# Changing a nanobody against a hemerythrin-like protein

The target is a hemerythrin-like domain-containing protein from Rhodospirillales.

Target sequence: MSAPRRAPHAIGHPDIDRAHSALADVIGVLSAGYCDADLVDTQIKILERYVIEHFALEESLMFDSGYPDLAEHKALHQYFREKVRRLRAQWAETGHPDLHKSIAEDLSDWLSGHIESADRAYIPWILGTLTAE

Starting nanobody, numbered sequentially: QVQLQESGGGLVQAGGSLRLSCAASGSTSNTEFEGWYRQAPGKQRELLASIDSGGSTNYADSVKDRFTISRDNAKNTVYLQINSLKPEDTAVYYCNSVVAKSRTYNKVYWGQGTQVTVSS

Co-folded model of the target and the binder:
Amino acid sequence: MSAPRRAPHAIGHPDIDRAHSALADVIGVLSAGYCDADLVDTQIKILERYVIEHFALEESLMFDSGYPDLAEHKALHQYFREKVRRLRAQWAETGHPDLHKSIAEDLSDWLSGHIESADRAYIPWILGTLTAE
Amino acid sequence: QVQLQESGGGLVQAGGSLRLSCAASGSTSNTEFEGWYRQAPGKQRELLASIDSGGSTNYADSVKDRFTISRDNAKNTVYLQINSLKPEDTAVYYCNSVVAKSRTYNKVYWGQGTQVTVSS
Repeated sequence: MSAPRRAPHAIGHPDIDRAHSALADVIGVLSAGYCDADLVDTQIKILERYVIEHFALEESLMFDSGYPDLAEHKALHQYFREKVRRLRAQWAETGHPDLHKSIAEDLSDWLSGHIESADRAYIPWILGTLTAE
Repeated sequence: QVQLQESGGGLVQAGGSLRLSCAASGSTSNTEFEGWYRQAPGKQRELLASIDSGGSTNYADSVKDRFTISRDNAKNTVYLQINSLKPEDTAVYYCNSVVAKSRTYNKVYWGQGTQVTVSS
């Protein structure tokens, strides 16, 4: 299979870019195809923490900046939270060795699209180049 | 592409129940996720319950014992049964759908909202 770049494009906020890189690293480990159950469980725990910490940071920055489409962005984050919750449930039920590959592809598609559309849209607001009237 | 219409709100006494409906029309075949939210005056819109395309549900802790989300695929309708209502449940209730437009892009559609008012 092609080994496309898994590193997300930087959007210009150091804390957000660092968090996006951490998510891409988790996806990279899962997509490498290892069957070590402890490794996969550890990566799922990192994703679960990411859902709590990183999305809370983004949502807080958007709220403080007055970003007008915050509700829309939170709905996309909730969709990703549900993907991670389903991942945890399926892993707990089966421990299936193919689970991480399917998950890695799905997460990679979501991350790429989310960063390039939804995350990039809020950047001028949180960096202060646009403001509410 | 997708239109959502909430109904079933109204005035109800504390302890009462309502069933809210979210009827969807248009290009609904790629719907990945549907949710119910509420927004009280001066507050942020908060997620209450969600259901994914496979039927898996999730609830906010504040409502998990009182609210139930369900879907009727034949009617393209998502329901929220809201029981044991309290005055603090007074809000406009919204549904949404997250629809996959491509492998990397999702669009969110919202309904117009239905008012729920709980009298003490």

All structures and binding effects here are computed, not measured.

## Trial 1: Asn96Trp and Thr104Asn

Predicted affinity for the Asn96Trp, Thr104Asn variant falls sharply. In the binder's CDR3 loop, Asn96 originally grazes target Ala75, and Thr104 rests against target Asp109. The variant cannot be placed confidently on the target. Tryptophan may be too bulky here, but the paired changes cannot be judged separately.

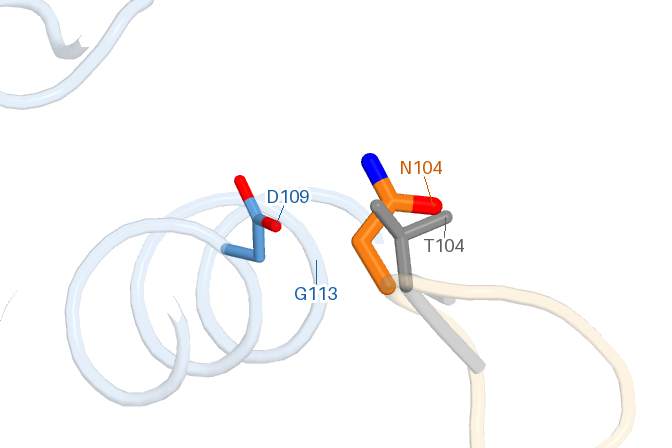
Thr104Asn near target Asp109 and Gly113, with the old side chain gray, the new one orange and target residues blue. Here and below, any dashes link polar atoms that lie close in one sampled model; the discussion ignores those that don't recur across predictions.

## Trial 2: Arg103Asn

Arg103Asn brings a large loss in predicted affinity. The CDR3 arginine forms a salt bridge with target Asp109, and without it no reliable pose emerges. Asparagine is shorter and uncharged, so the result suggests that this charge pair helps anchor the loop.

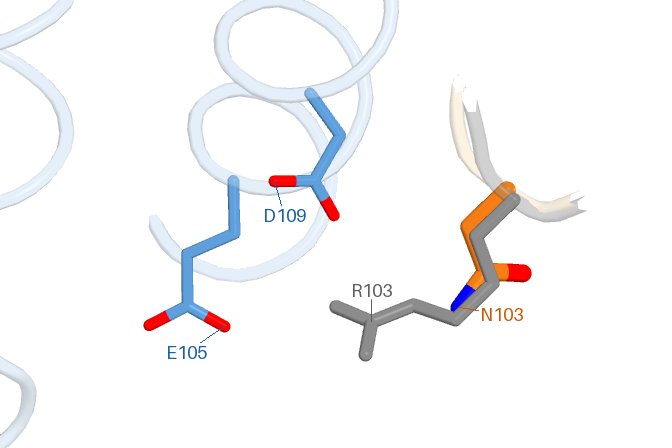
Arg103Asn near target Glu105 and Asp109.

## Trial 3: Arg103Tyr and Asn106Gln

For Arg103Tyr with Asn106Gln, the modelled consequence is much poorer complex formation. Before these CDR3 changes, Arg103 pairs with target Asp109 and Asn106 lies against target Tyr79. Afterwards the pose is uncertain. Losing the positive charge could suffice, leaving glutamine's effect unknown.

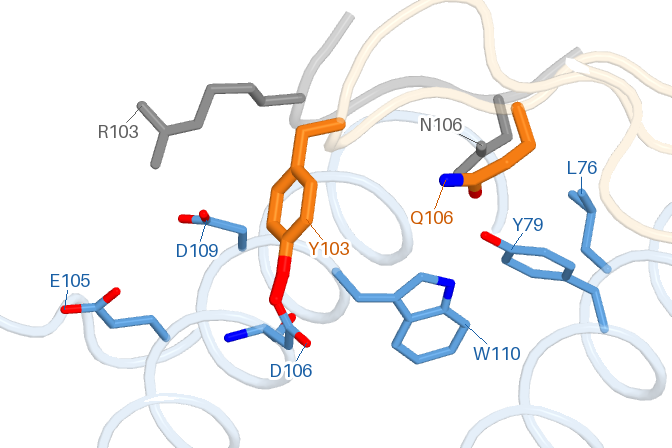
Arg103Tyr and Asn106Gln near target Tyr79, Glu105 and Asp109.

## Trial 4: Ser56Leu

Ser56Leu is predicted to be affinity-enhancing and becomes the incumbent, the best design so far. This CDR2 position trades a hydrogen bond to target Arg85 for packing against target Arg86, while binder Asn106 loses contact with target Tyr79. Arginine carries its charge on a hydrocarbon stem, which plausibly offers leucine a nonpolar surface.

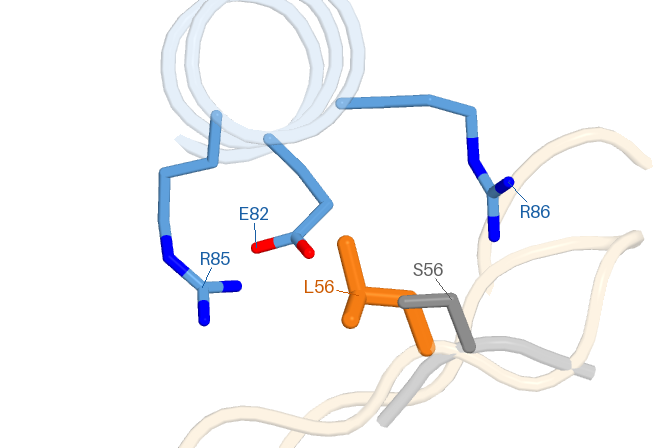
Ser56Leu near target Glu82, Arg85 and Arg86.

## Trial 5: Leu56Trp

Given Leu56Trp, predicted binding stays about level. The larger ring lies against target Arg85 and Ala89, where leucine lies against Arg86. One packing arrangement apparently substitutes for another, and the incumbent keeps leucine.

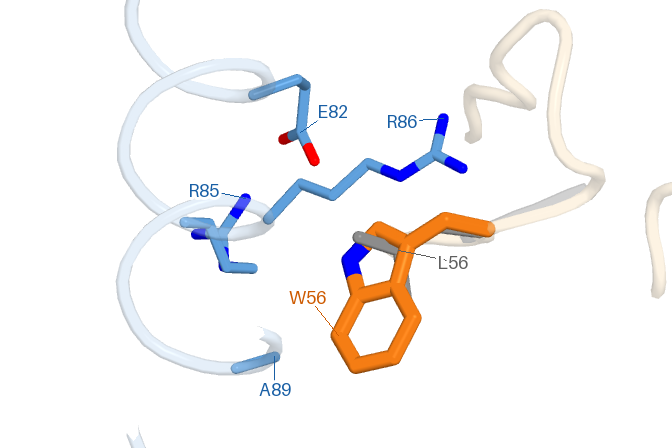
Leu56Trp near target Arg85, Arg86 and Ala89.

## Trial 6: Leu56Asp

The effect of Leu56Asp on computed binding is unfavorable. A negative charge might seem suited to the target's arginines, but aspartate only brushes Arg86 and forms no salt bridge. It seems to surrender leucine's packing for little in return.

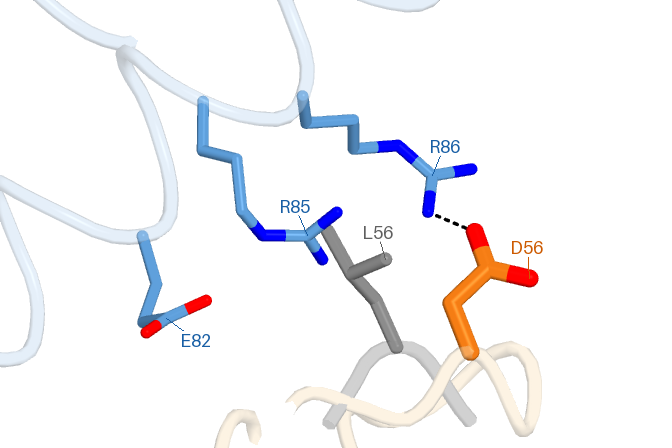
Leu56Asp near target Arg85 and Arg86.

## Trial 7: Leu56Arg and Tyr105Glu

Predicted affinity for the Leu56Arg, Tyr105Glu variant goes down steeply. Arg56 still packs against target Arg86 but brings like charges together. In CDR3, Tyr105's faint contact with target Ser117 disappears, although binder Asn106 regains target Tyr79. Repulsion is a likely contributor, though the glutamate may also matter.

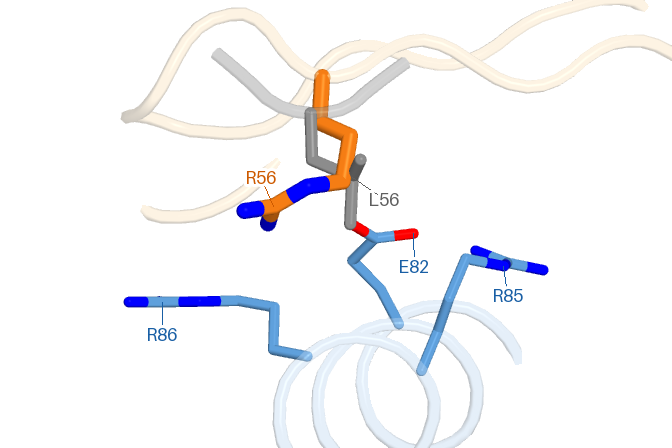
Leu56Arg near target Arg85 and Arg86.

## Trial 8: Phe33Met and Asn58Tyr

Phe33Met with Asn58Tyr yields a gain in predicted affinity, and both enter the incumbent alongside Leu56. In CDR1, methionine keeps phenylalanine's packing against target Gln78, Tyr79 and Glu82. In CDR2, Asn58 sits against target Glu82 and Arg85, whereas tyrosine only skims these and Gln78. Binder Asn106 returns to target Tyr79. Flexible methionine may fit better, but the contacts do not clearly explain the gain or credit either change.

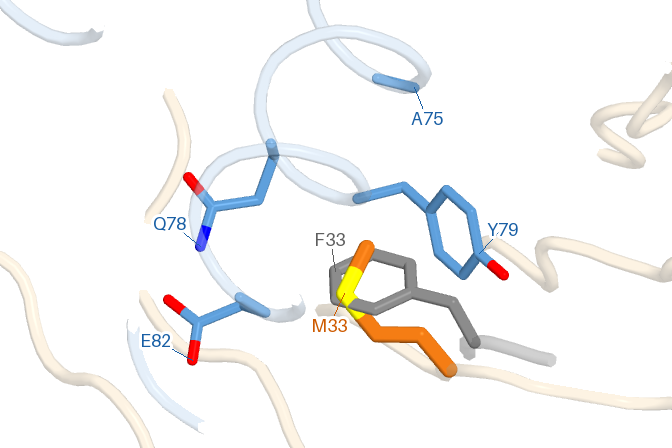
Phe33Met near target Gln78, Tyr79 and Glu82.

## Trial 9: Leu56Gln

With Leu56Gln, the expected consequence for complex formation is a loss. The incumbent's leucine now rests against both Arg85 and Arg86 of the target, while glutamine holds no lasting contact. The two are similar in size, which suggests that leucine's nonpolar character matters.

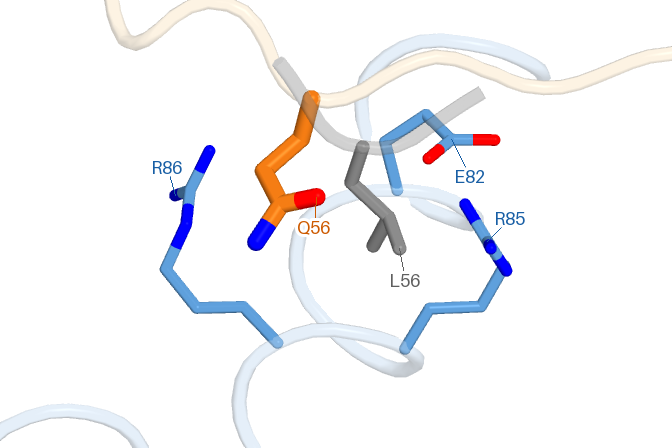
Leu56Gln near target Arg85 and Arg86.

## Trial 10: Thr57Leu and Tyr58Leu

Thr57Leu with Tyr58Leu is predicted to be affinity-reducing. Position 57 in CDR2 keeps its hydrogen bond to target Arg85, which uses the binder's backbone. Leu58 packs against target Glu82 and Arg85 more closely than tyrosine, and binder Arg103 gains a salt bridge to target Glu105. These apparent additions leave the loss unexplained.

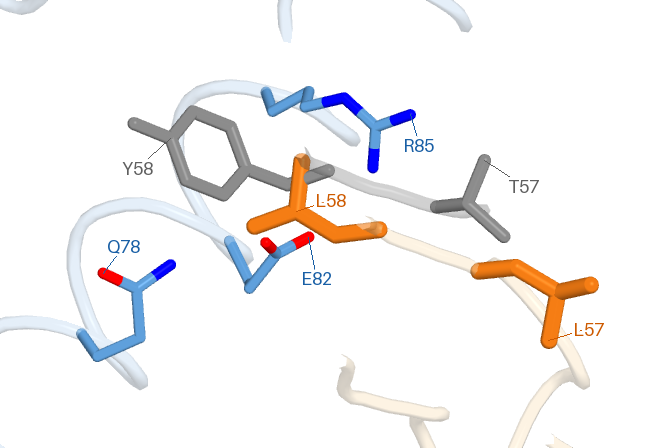
Thr57Leu and Tyr58Leu near target Gln78, Glu82 and Arg85.

## Trial 11: Val98Trp

Given Val98Trp, predicted binding drops heavily. The compact CDR3 valine sits against target Tyr79, and the tryptophan variant finds no dependable pose. There is probably too little room beside this target helix for so large a ring.

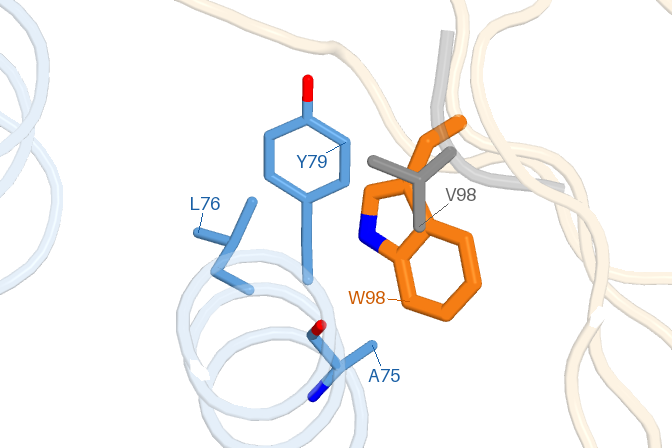
Val98Trp near target Ala75, Leu76 and Tyr79.

## Trial 12: Glu32Gln and Tyr58Leu

Glu32Gln with Tyr58Leu has roughly no effect on computed binding, so the incumbent stands. In CDR1, Gln32 keeps glutamate's packing on target Tyr79 and adds a hydrogen bond to it. Leu58 replaces tyrosine's light touch with packing on target Arg81, Glu82 and Arg85. Binder Tyr37 also reaches target Ala75, and binder Ser50 packs against and hydrogen-bonds to target Glu82. Extra contacts evidently need not improve the prediction.

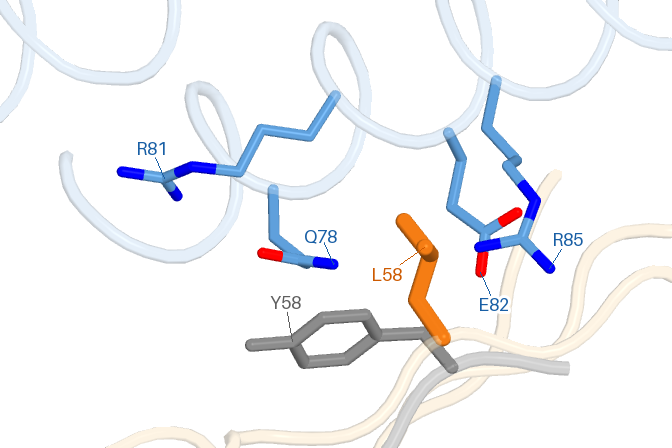
Tyr58Leu near target Arg81, Glu82 and Arg85.

## Trial 13: Tyr58Lys and Asn106Met

Predicted affinity for the Tyr58Lys, Asn106Met variant stays about the same, and neither change is kept. Lys58 settles closer than tyrosine to target Glu82 and Arg85, without a salt bridge. Met106 preserves packing on target Tyr79 and replaces asparagine's hydrogen bond to target Trp110 with packing. Binder Glu32 gains a hydrogen bond to target Tyr79. The changes may each be tolerated, or may cancel.

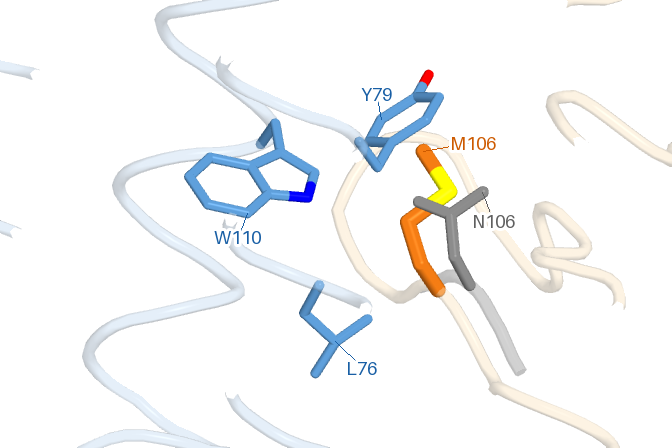
Asn106Met near target Leu76, Tyr79 and Trp110.

## Trial 14: Asp52Lys and Arg103Lys

Asp52Lys with Arg103Lys produces a large loss in predicted affinity. In the incumbent, Asp52 of CDR2 forms a salt bridge with target Arg86, as Arg103 does with target Asp109. The variant has no trustworthy pose. Reversing the charge facing Arg86 probably causes repulsion, so we cannot tell whether lysine alone could serve at 103.

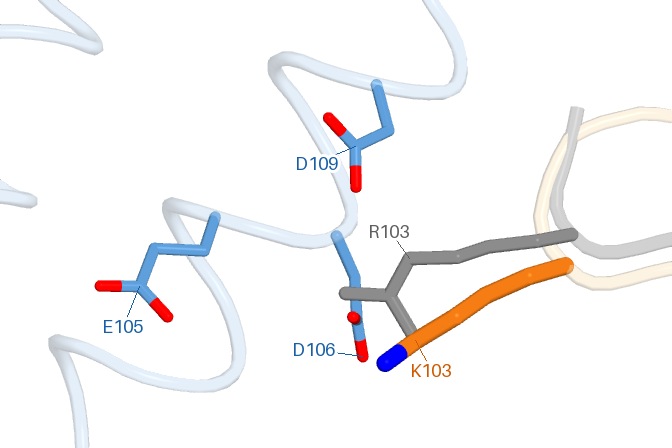
Arg103Lys near target Glu105, Asp106 and Asp109, with the variant laid onto the earlier design's pose.

## Trial 15: Ser50Leu and Leu56Phe

For Ser50Leu with Leu56Phe, the modelled consequence is poorer complex formation. CDR2 position 50 exchanges a hydrogen bond to target Gln78 for packing on Glu82. Phe56 only grazes target Arg85, giving up leucine's fit against both arginines, although binder Glu32 gains a hydrogen bond to target Tyr79. Either change could be responsible, and being nonpolar does not ensure close packing at 56.

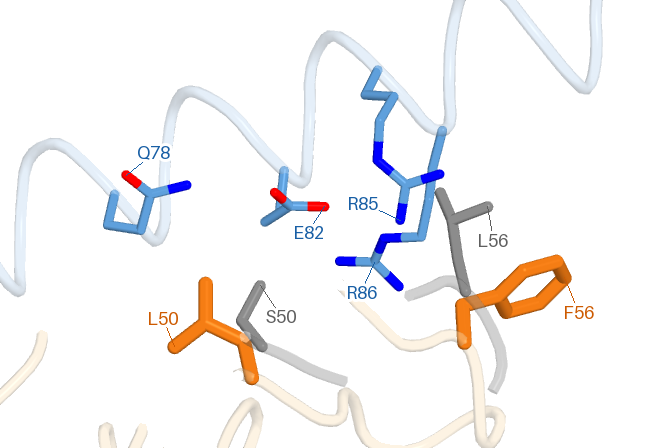
Ser50Leu and Leu56Phe near target Gln78, Glu82, Arg85 and Arg86.

## Trial 16: Asn106His

Asn106His is predicted to be affinity-enhancing and joins the incumbent. Asparagine packs on target Tyr79 and hydrogen-bonds to target Trp110. Histidine packs against both rings and hydrogen-bonds to Tyr79. Being both aromatic and polar plausibly suits it to these neighbors, since methionine, tried with another change, offers only packing and no net gain.

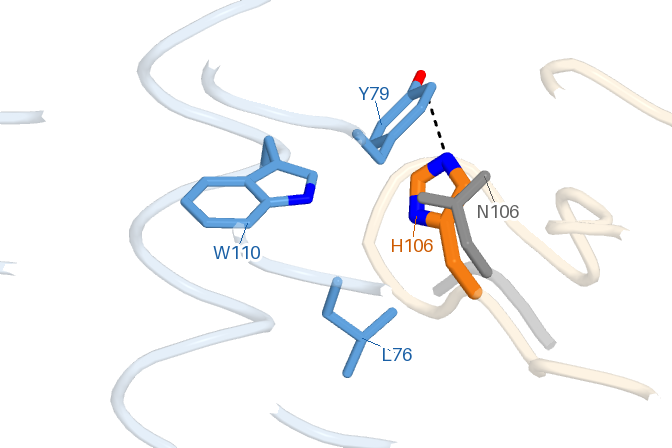
Asn106His near target Leu76, Tyr79 and Trp110.

## Trial 17: Met33Phe and Arg103Gln

Given Met33Phe and Arg103Gln, predicted binding drops. Phe33 covers the same target residues as methionine: Gln78, Tyr79 and Glu82. Arg103 now forms salt bridges with target Glu105 and Asp109, whereas glutamine merely brushes target Asp109 and Trp110. Hydrogen bonds from binder Gln44 to target Lys74 and binder Ser50 to target Gln78 also vanish. The missing charge probably contributes, but its share is not isolated.

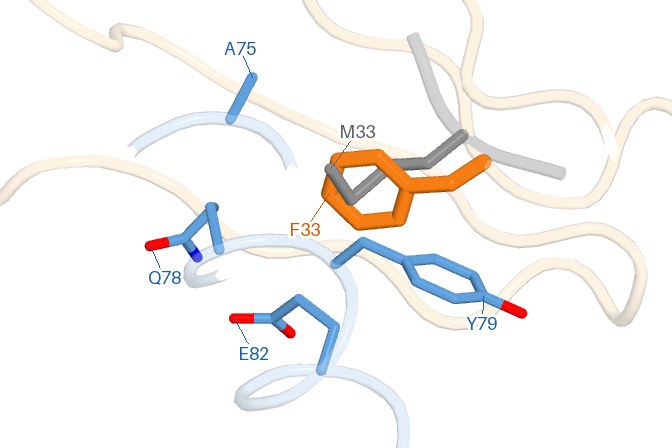
Met33Phe near target Gln78, Tyr79 and Glu82.

## Trial 18: Tyr58Val and Val108Ile

The effect of Tyr58Val with Val108Ile on computed binding is unfavorable. Tyr58 now packs on target Glu82, and valine contacts both Glu82 and Arg85. In CDR3, Ile108 meets the same target residues as Val108: Glu72, Ala75 and Leu76. Binder Ser50 loses its hydrogen bond to target Gln78, perhaps reflecting a small shift, but the cause remains unclear.

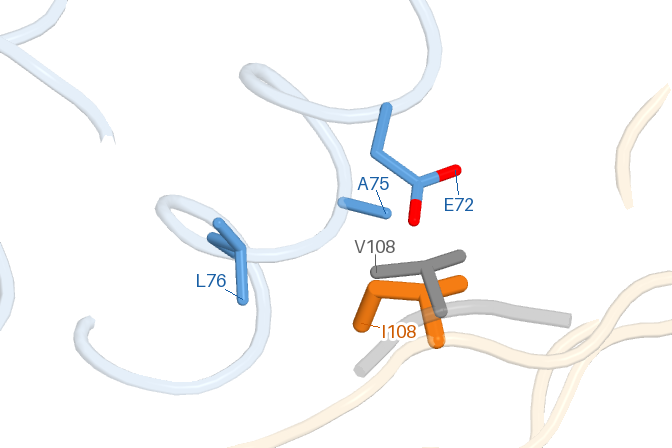
Val108Ile near target Glu72, Ala75 and Leu76.

## The resulting design and what the target favors

The best design is the incumbent from trial 16, carrying Phe33Met, Ser56Leu, Asn58Tyr and Asn106His. Its predicted binding is far better than the starting nanobody's, and its interface is modelled with confidence.

Final sequence: QVQLQESGGGLVQAGGSLRLSCAASGSTSNTEMEGWYRQAPGKQRELLASIDSGGLTYYADSVKDRFTISRDNAKNTVYLQINSLKPEDTAVYYCNSVVAKSRTYHKVYWGQGTQVTVSS

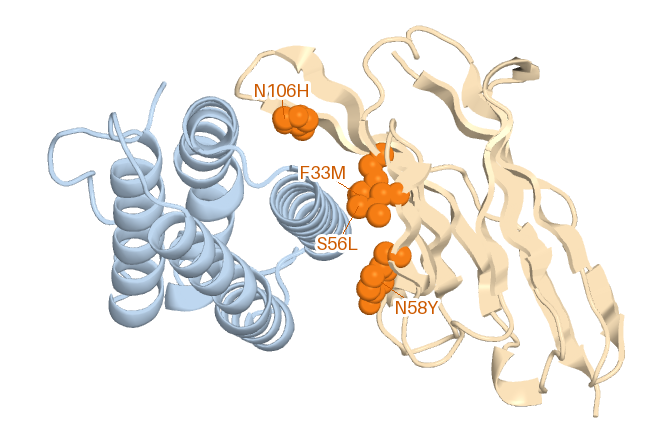
The whole final complex, with the target pale blue, the binder pale orange and side chains that differ from the start as orange spheres.

The predictions favor complementary charges on this helical surface: binder Arg103 facing target Glu105 and Asp109, and, on less direct evidence, binder Asp52 facing target Arg86. Binder position 56 favors a nonpolar side chain that packs against the target's arginines, with leucine sufficient and tryptophan comparable.

Around target Tyr79, the predictions favor a polar ring at binder position 106 and compact valine at 98, accompanied by Glu32 and Met33. Met33 and Tyr58 are supported only as a pair. Binder Ser50 and the Thr57 backbone supply hydrogen bonds, while Val108 and framework residues Gln44, Arg45, Leu47 and Trp110 extend the interface. None of these supporting residues is tested alone.

The predictions argue against removing the charge at 103, crowding 98 with tryptophan, or placing short acidic or polar side chains at 56. Paired changes also caution against tryptophan at 96 and against positive charge at 52 or 56, beside the target's arginines.